The target is a DUF2190 domain-containing protein from Alcaligenaceae, possibly a single domain of it: MPAIYDDRMEPAYAGMKADLGYDDVETYAAAGDIAPGVIVGDTTDDRIVAGPGSHIRGLALHTHTIPREGGYREFDAVSVLRVRRGWAKVSAGGAVTKDGRVRCAADGTVSDSGATGVPNAVFRSGAVEVSGGKVALIELLAPFAAPAAP

The starting binder is a nanobody: EVQLQASGGGLVQAGGSLRLSCAASGRTEDIYYDAWFRQAPGKEREFVTAILWKGVPLSYTDSVKGRFTISRDNAKNTVYLEMNSLKPEDTAVYYCATMGRGYRSLYSEGEGDDYWGQGTQVTVSS

Structure prediction before any mutation:
Amino acid sequence: MPAIYDDRMEPAYAGMKADLGYDDVETYAAAGDIAPGVIVGDTTDDRIVAGPGSHIRGLALHTHTIPREGGYREFDAVSVLRVRRGWAKVSAGGAVTKDGRVRCAADGTVSDSGATGVPNAVFRSGAVEVSGGKVALIELLAPFAAPAAP
Amino acid sequence: EVQLQASGGGLVQAGGSLRLSCAASGRTEDIYYDAWFRQAPGKEREFVTAILWKGVPLSYTDSVKGRFTISRDNAKNTVYLEMNSLKPEDTAVYYCATMGRGYRSLYSEGEGDDYWGQGTQVTVSS
């Protein structure tokens, strides 16, 4: 029998930060629409996009100045989780294996099977049903770009 | 440009200890975090641990928890990995890496790039 949900605990949602502190968050300008809870990466003009871009930067977080479902728009200041844990939006139809490697789709949603690996990221939960789809807890250990194999 | 020099590797008996150092030079931007990775023969490079710029350690990979400790000396611009109770499975080339806070953040300037050091070999004999 699952444990009774404690209403004093915030339910999981896309872009929810799971660890306390602020040393693990940086702010970037959006190059277009970005939903909270997707992986983001660089563009050529010093802004970020939803998806891996040319260099993955982390996980877009929700902020109270932007509705969770409304998301960020071009030139908005996006809070990006660079390391530690946050709740990511799962790809439609995507499977999620706890303790498995995180992959992302072109839109930045995550699953076991996305086209791009998120370097050194690990699922810390399975997929969880929420309003608007599924989320999973991920841990970003070191989201460095992978060097080319020798 | 940033250059990272990893050192302190060598041959050690199982149960022994080593301290790796990663000295940085040429920094023009603040560090966001430093990390240690390792690559055993025939395996992919794997994360070991990282430390935020204020000296707060991040997670350790499960296989090294309780045995390895990361630390930073900001005055020397050097990150250390203290490795105790070494096992043959720890045999690998150890790499340090750093990520700058960089220009890609709205409120700072700099490159914000990843930098990788040359590896240092650690060999643990049984």

Numbering runs sequentially along each chain, with no antibody scheme. At the outset, the binder's CDR1, framework and CDR3 meet a hydrophobic target loop, Leu141 to Phe144. CDR2 lies against target Asp23, Val83 and Arg84, while CDR3 also reaches the acidic Glu26, Asp42 and Asp46.

Every structure and binding outcome here is a computed prediction, not a measurement. Each mutant is built on the best design so far, called the parent sequence.

## Mutant 1: positions 52 and 106

The changes are p.Leu52Phe in CDR2 and p.Leu106His in CDR3. Leu52 rests against target Asp23; Leu106 forms a backbone hydrogen bond with Thr27 and contacts Thr27, Tyr28, Ala29 and Ala77. When you put both into the binder, predicted affinity rises.

Phe52 lies against target Val83 and Arg84, while His106 merely grazes Asp46. Binder Ser59 trades target Glu139 for Leu141, and binder Asp113 gains a salt bridge to Arg57. These gains may outweigh the lost Thr27 contacts. This becomes the parent sequence.

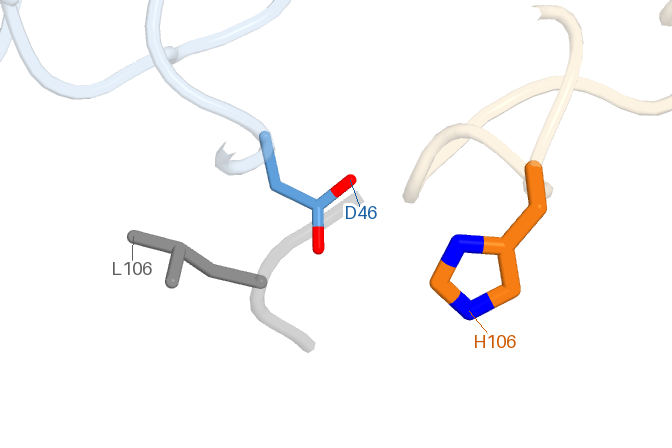
The p.Leu106His change near target Asp46, with the old binder overlaid on the new pose (old side chain gray, new orange, target blue). Dashes in these pictures mark polar contacts in a single prediction; the discussion ignores those that don't recur across predictions.

## Mutant 2: positions 33 and 59

Here p.Tyr33Phe joins p.Ser59His. Tyr33, in CDR1, contacts target Val83, Pro143 and Phe144; Ser59, in CDR2, sits against Leu141 and hydrogen-bonds to its backbone. In summary, the prediction is a large setback.

No reliable pose emerges. Both changes remove a hydroxyl, and histidine adds bulk, but either could be responsible.

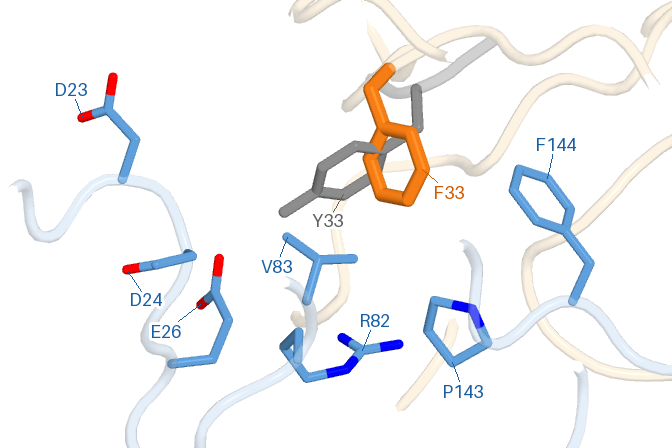
The p.Tyr33Phe change with target Val83, Pro143 and Phe144.

## Mutant 3: positions 59 and 97

This mutant combines p.Ser59Leu, at the target Leu141 contact, with p.Ala97Asn, where CDR3 touches target Phe144. The modeled verdict on binding: greatly worsened.

The binder cannot be placed confidently. Leucine offers no side-chain hydrogen bond, and asparagine may be too large and polar beside the aromatic ring.

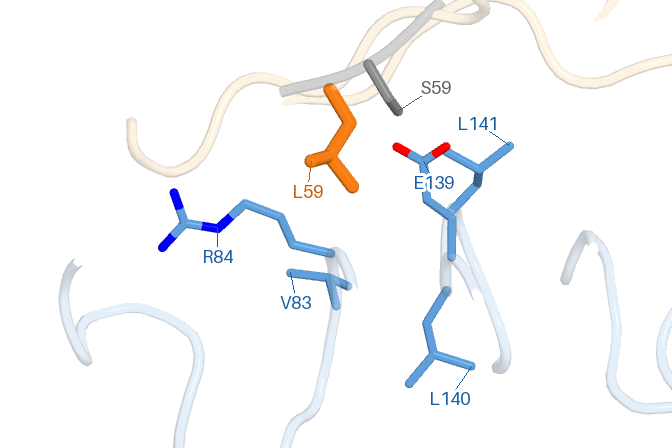
The p.Ser59Leu change with target Glu139, Leu140 and Leu141.

## Mutant 4: positions 98 and 103

Two CDR3 changes follow, p.Thr98Ile and p.Tyr103His. Thr98 brushes target Phe144, and Tyr103 has no stable contact. If we introduce them, we expect looser binding.

Ile98 makes no lasting contact, while His103 hydrogen-bonds to the target Thr27 backbone. The pose shifts, adding contacts at Asp23, Asp24 and Ala146, but binder Ala35 and Phe37 leave Phe144, and Ser59 no longer packs against Leu141. Losing that hydrophobic packing probably costs more than the additions return.

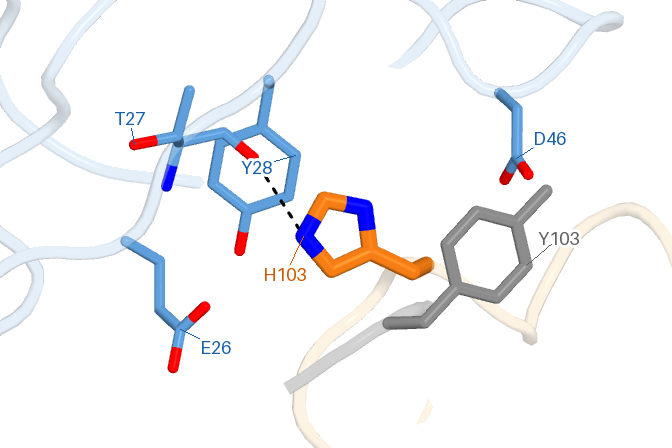
The p.Tyr103His change with target Glu26, Thr27 and Tyr28.

## Mutant 5: positions 33 and 101

Now p.Tyr33Phe, beside target Pro143, accompanies p.Arg101Met. Arg101 forms a salt bridge with target Glu26 and hydrogen-bonds to the Asp23 and Val25 backbones. Benchmarked against the parent sequence, the mutant ranks far lower for predicted binding.

Its pose is uncertain. Methionine cannot reproduce arginine's polar network, though the change at 33 could also explain the result.

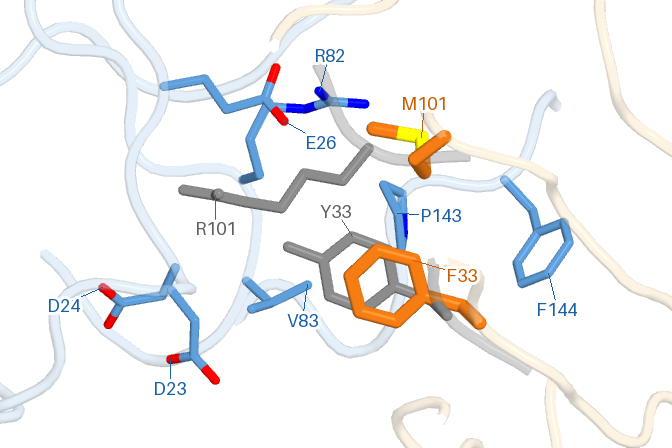
The p.Tyr33Phe and p.Arg101Met changes with target Asp23, Glu26 and Pro143.

## Mutant 6: positions 33 and 102

The same p.Tyr33Phe is paired with p.Gly102Tyr in CDR3, where the glycine backbone hydrogen-bonds to target Glu26. With these in the binder, computed affinity falls sharply.

No dependable complex results. Tyrosine may crowd the target strand or restrict the loop, but its effect cannot be separated from that of Phe33.

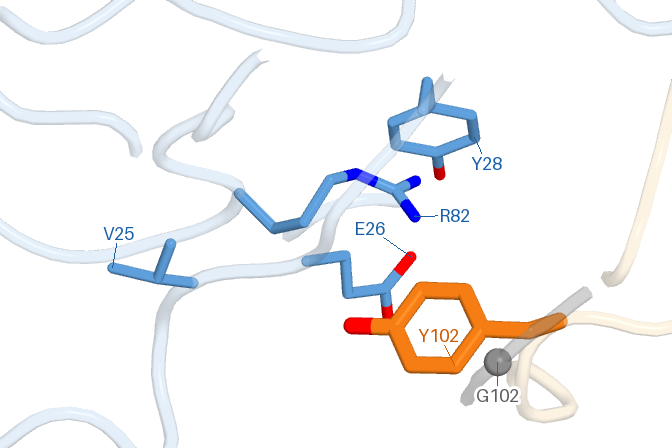
The p.Gly102Tyr change overlaid on the earlier pose, with target Val25, Glu26 and Tyr28.

## Mutant 7: positions 59 and 104

The changes are p.Ser59Phe, next to target Leu141, and p.Arg104Asp. Arg104 bridges to target Asp42 and Asp46, although it also lies near the like-charged Arg57. The predicted result is a major setback.

The binding position is unresolved. Aspartate could be repelled by the two acids, and phenylalanine may not fit where serine does.

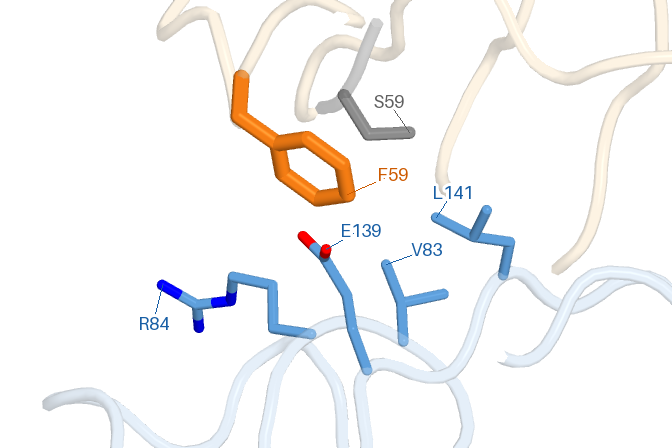
The p.Ser59Phe change with target Arg84, Glu139 and Leu141.

## Mutant 8: positions 52 and 113

Here p.Phe52Leu restores the original residue, alongside p.Asp113Tyr. Phe52 contacts target Val83 and Arg84, and Asp113 pairs with Arg57. The computed binding verdict is much worse.

No convincing pose appears. A smaller side chain and a missing charge could weaken two separate patches at once.

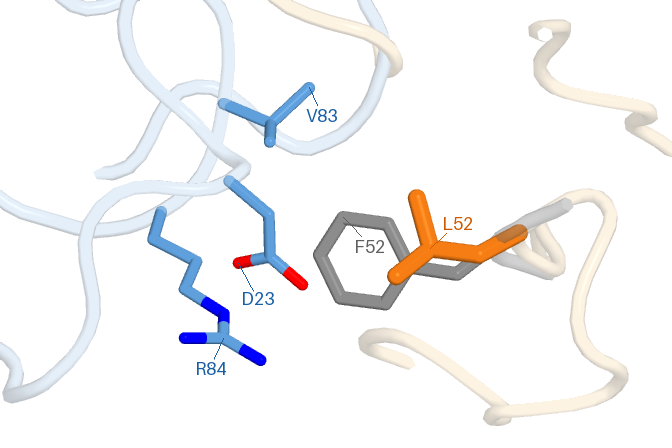
The p.Phe52Leu change overlaid on the earlier pose, with target Asp23, Val83 and Arg84.

## Mutant 9: positions 103 and 114

This CDR3 pair is p.Tyr103Ser and p.Asp114Glu. Tyr103 has no persistent contact; Asp114 lies against target Phe144 and hydrogen-bonds to the Ala145 backbone. If we introduce both, the model shows tighter binding.

Ser103 also stays clear, and Glu114 keeps both interactions, perhaps more comfortably with its extra methylene. The contacts do not explain the gain. Binder Asp113 even loses its bridge to Arg57, so that bridge seems dispensable. This is the new parent sequence.

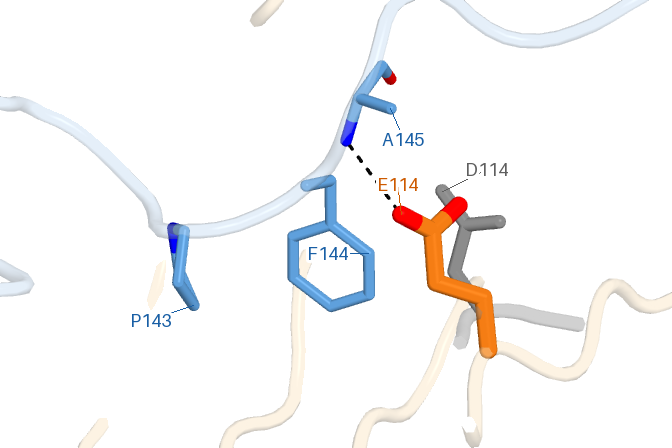
The p.Asp114Glu change with target Pro143, Phe144 and Ala145.

## Mutant 10: positions 35 and 104

Next come p.Ala35Arg and p.Arg104Tyr. Ala35, in CDR1, touches target Phe144, and Arg104 now rests on Tyr28 and Asp46. Against the parent sequence, predicted binding ranks far lower.

There is no trustworthy pose. A long, charged arginine may crowd Phe144, while tyrosine removes positive charge from an acidic neighborhood.

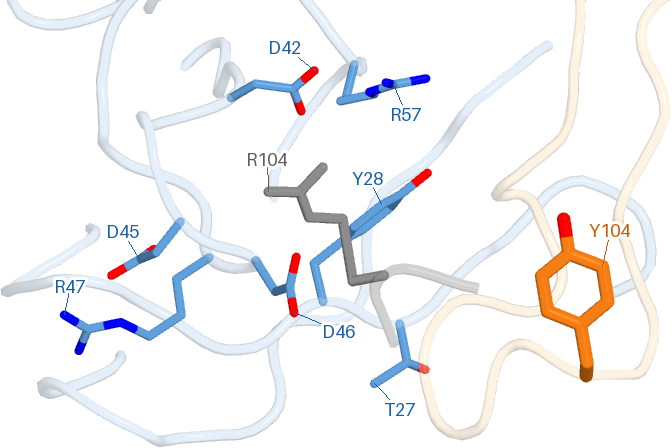
The p.Arg104Tyr change overlaid on the earlier pose, with target Tyr28, Asp42 and Asp46.

## Mutant 11: positions 59 and 104

This mutant carries p.Ser59Leu and p.Arg104Ile, replacing the residues that meet target Leu141 and the Tyr28–Asp46 patch, respectively. When you put them in, predicted affinity drops steeply.

Again the pose is undetermined. Both changes put hydrophobic side chains near polar partners, a plausible cost at either position.

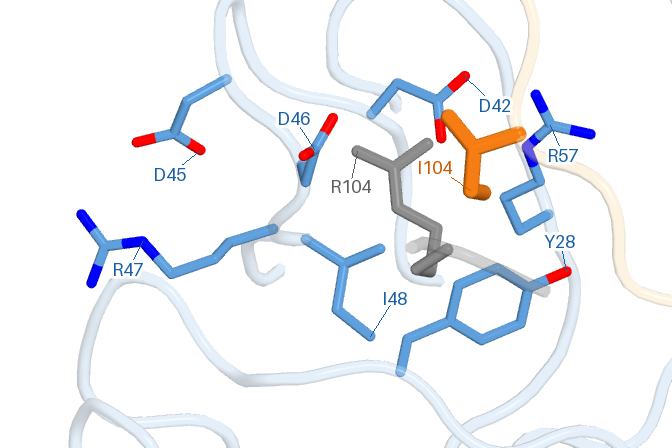
The p.Arg104Ile change overlaid on the earlier pose, with target Tyr28, Asp46 and Arg57.

## Mutant 12: positions 52, 58 and 109

The changes are p.Phe52Leu, p.Leu58Asn and p.Glu109Leu. Phe52 and Leu58 both contact target Val83 and Arg84, with Phe52 also reaching Asp23; Glu109 has no regular partner. In summary, an improvement is predicted.

The pose shifts. Leu52 keeps Val83, Asn58 disengages, and Leu109 skims Asp42. Binder Val56 and Pro57 take over against Arg84, while Arg101 stops packing against Glu26. Reseating CDR2 may help, as may removing an acid near Asp42. Leu52, also present in mutant 8, is evidently tolerated here. All three changes enter the parent sequence.

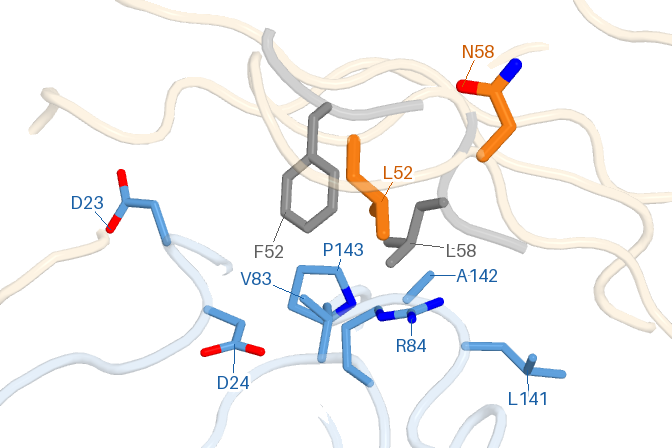
The p.Phe52Leu and p.Leu58Asn changes with target Asp23, Val83 and Arg84.

## Mutant 13: positions 52 and 55

Within CDR2, p.Leu52Tyr joins p.Gly55Val. Leu52 contacts target Val83, and Gly55 grazes Tyr22. The modeled verdict: binding worsens.

Tyr52 keeps Val83 and adds a hydrogen bond to the Leu141 backbone, while Val55 just reaches Asp23. The contacts leave the decline unexplained, though valine might strain a turn suited to glycine.

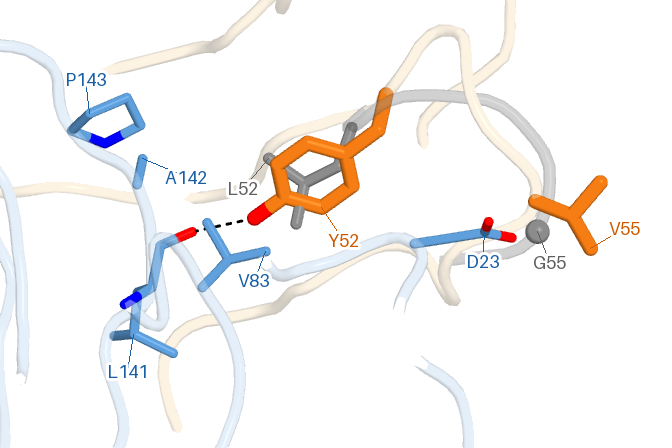
The p.Leu52Tyr and p.Gly55Val changes with target Asp23, Val83 and Leu141.

## Mutant 14: positions 53, 55 and 114

Here we have p.Trp53His, p.Gly55Phe and p.Glu114Phe. Trp53 spans target Asp23, Val83 and Pro143, hydrogen-bonding to the Asp23 backbone. Gly55 brushes Tyr22, and Glu114 holds Phe144 and the Ala145 backbone. If we introduce all three, we expect much looser binding.

Phe55 settles against Tyr22, but His53 disengages and Phe114 only skims Pro147. Binder Ala97 also loses Phe144, and Met99 loses Pro143. One new aromatic contact probably cannot replace two hydrogen bonds and so much packing.

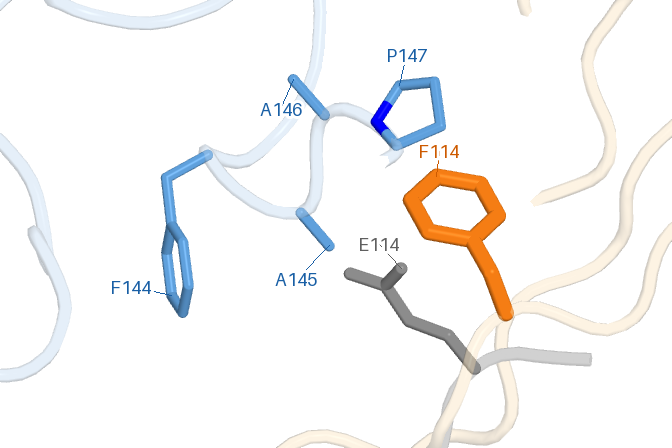
The p.Glu114Phe change with target Phe144, Ala145 and Pro147.

## Mutant 15: positions 33 and 56

This mutant pairs p.Tyr33Phe with p.Val56Tyr. Tyr33 now contacts target Pro143, and Val56 contacts Arg84. Compared with the parent sequence, it ranks far lower in predicted binding.

Phe33 adds Phe144, and Tyr56 keeps Arg84 while touching Asp23 and hydrogen-bonding to its backbone. Binder Pro57 loses Arg84, but that hardly accounts for so large a drop.

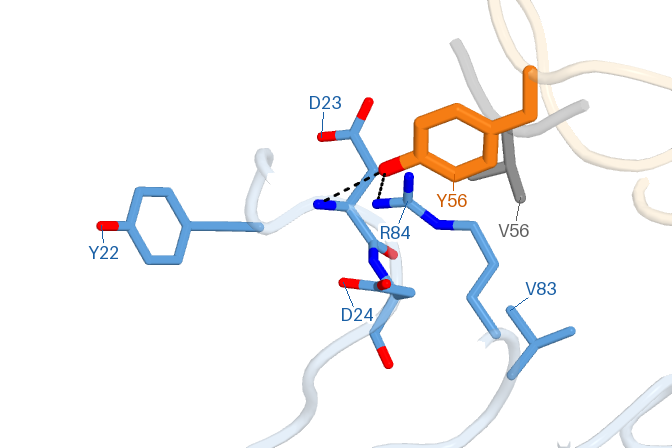
The p.Val56Tyr change with target Tyr22, Asp23 and Arg84.

## Mutant 16: positions 33 and 59

The changes are p.Tyr33Phe, at target Pro143, and p.Ser59Asn, at Leu141. With both in place, computed affinity falls greatly.

Phe33 contacts Ala142 through Phe144, and Asn59 preserves serine's packing and hydrogen bond, so the contacts offer no explanation. The tyrosine hydroxyl or serine's small size may matter in itself.

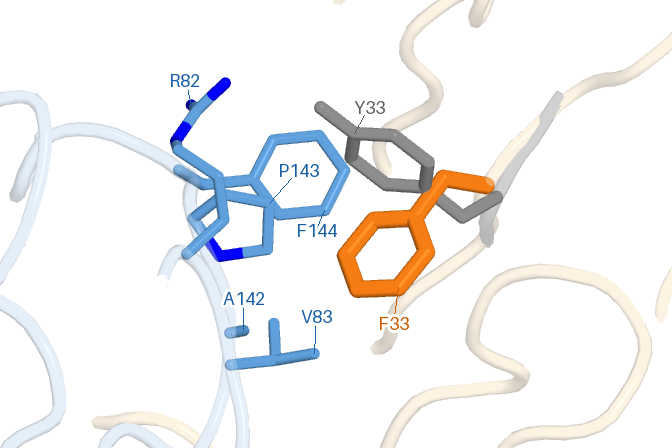
The p.Tyr33Phe change with target Ala142, Pro143 and Phe144.

## Mutant 17: positions 59 and 110

Now p.Ser59Val accompanies p.Gly110His. Ser59 is hydrogen-bonded to the target Leu141 backbone, and Gly110, in CDR3, lightly touches His55. The prediction amounts to a large setback.

Val59 retains the packing without the hydrogen bond, His110 finds no stable partner, and binder Val56 leaves Arg84. The missing bond may contribute, although keeping it was not enough in mutant 16.

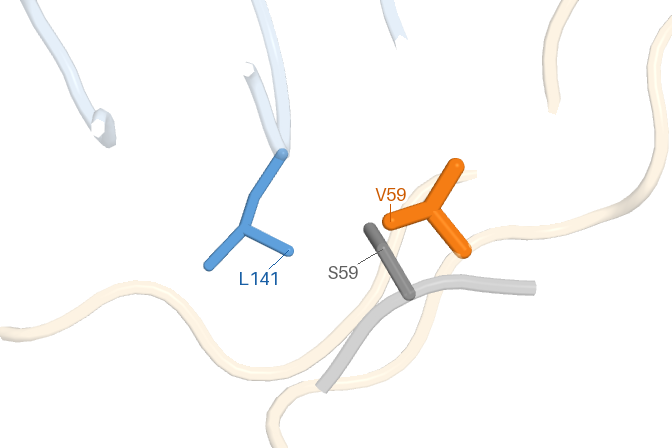
The p.Ser59Val change with target Leu141.

## Mutant 18: positions 35 and 59

This mutant combines p.Ala35Pro and p.Ser59Ile, where the old residues meet target Phe144 and Leu141, respectively. The predicted verdict is weaker binding.

The pose shifts, leaving Pro35 only grazing Ala142 and Phe144, and Ile59 grazing Glu139 and Leu141. Binder Tyr33 picks up Leu141 and Phe37 moves from Phe144 to Ala142, while Arg45 loses Pro147 and Phe47 loses Ala142. The larger side chains probably unseat the target loop.

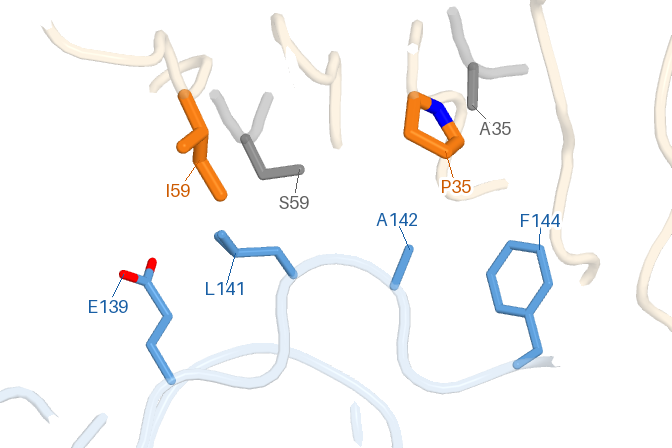
The p.Ala35Pro and p.Ser59Ile changes with target Leu141, Ala142 and Phe144.

## The resulting design

Mutant 12 is the best overall, with predicted binding far better than the start and a moderately confident interface. It carries p.Leu58Asn, p.Tyr103Ser, p.Leu106His, p.Glu109Leu and p.Asp114Glu, with position 52 back to leucine.

Its sequence is: EVQLQASGGGLVQAGGSLRLSCAASGRTEDIYYDAWFRQAPGKEREFVTAILWKGVPNSYTDSVKGRFTISRDNAKNTVYLEMNSLKPEDTAVYYCATMGRGSRSHYSLGEGDEYWGQGTQVTVSS

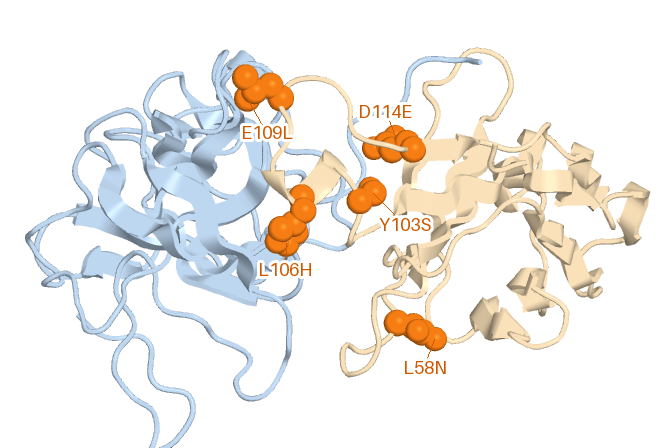
The final complex, target pale blue and binder pale orange, with side chains that differ from the start as orange spheres.

## What this target wants

The predictions favor a close fit around target Leu141 to Phe144. Phe144 is met by small binder residues at 35 and 97, hydrophobic Phe37 and Met99, and Glu114, which also hydrogen-bonds to the Ala145 backbone. Binder Tyr33 covers Pro143, while Phe47 and the small, polar Ser59 meet Leu141.

At the neighboring patch, they favor the broad ring of binder Trp53 across target Asp23, Val83 and Pro143, compact hydrophobic residues at 52, 56 and 57 against Val83 and Arg84, and a positive Arg101 for Asp23.

They disfavor mutants that enlarge binder Ser59, Ala35 or Gly55, remove the Tyr33 hydroxyl, or replace Arg104. Those changes always come with others, so each individual penalty is an inference. Avoid trading the fit around target Phe144 for extra peripheral contacts, which do not reliably improve predicted binding.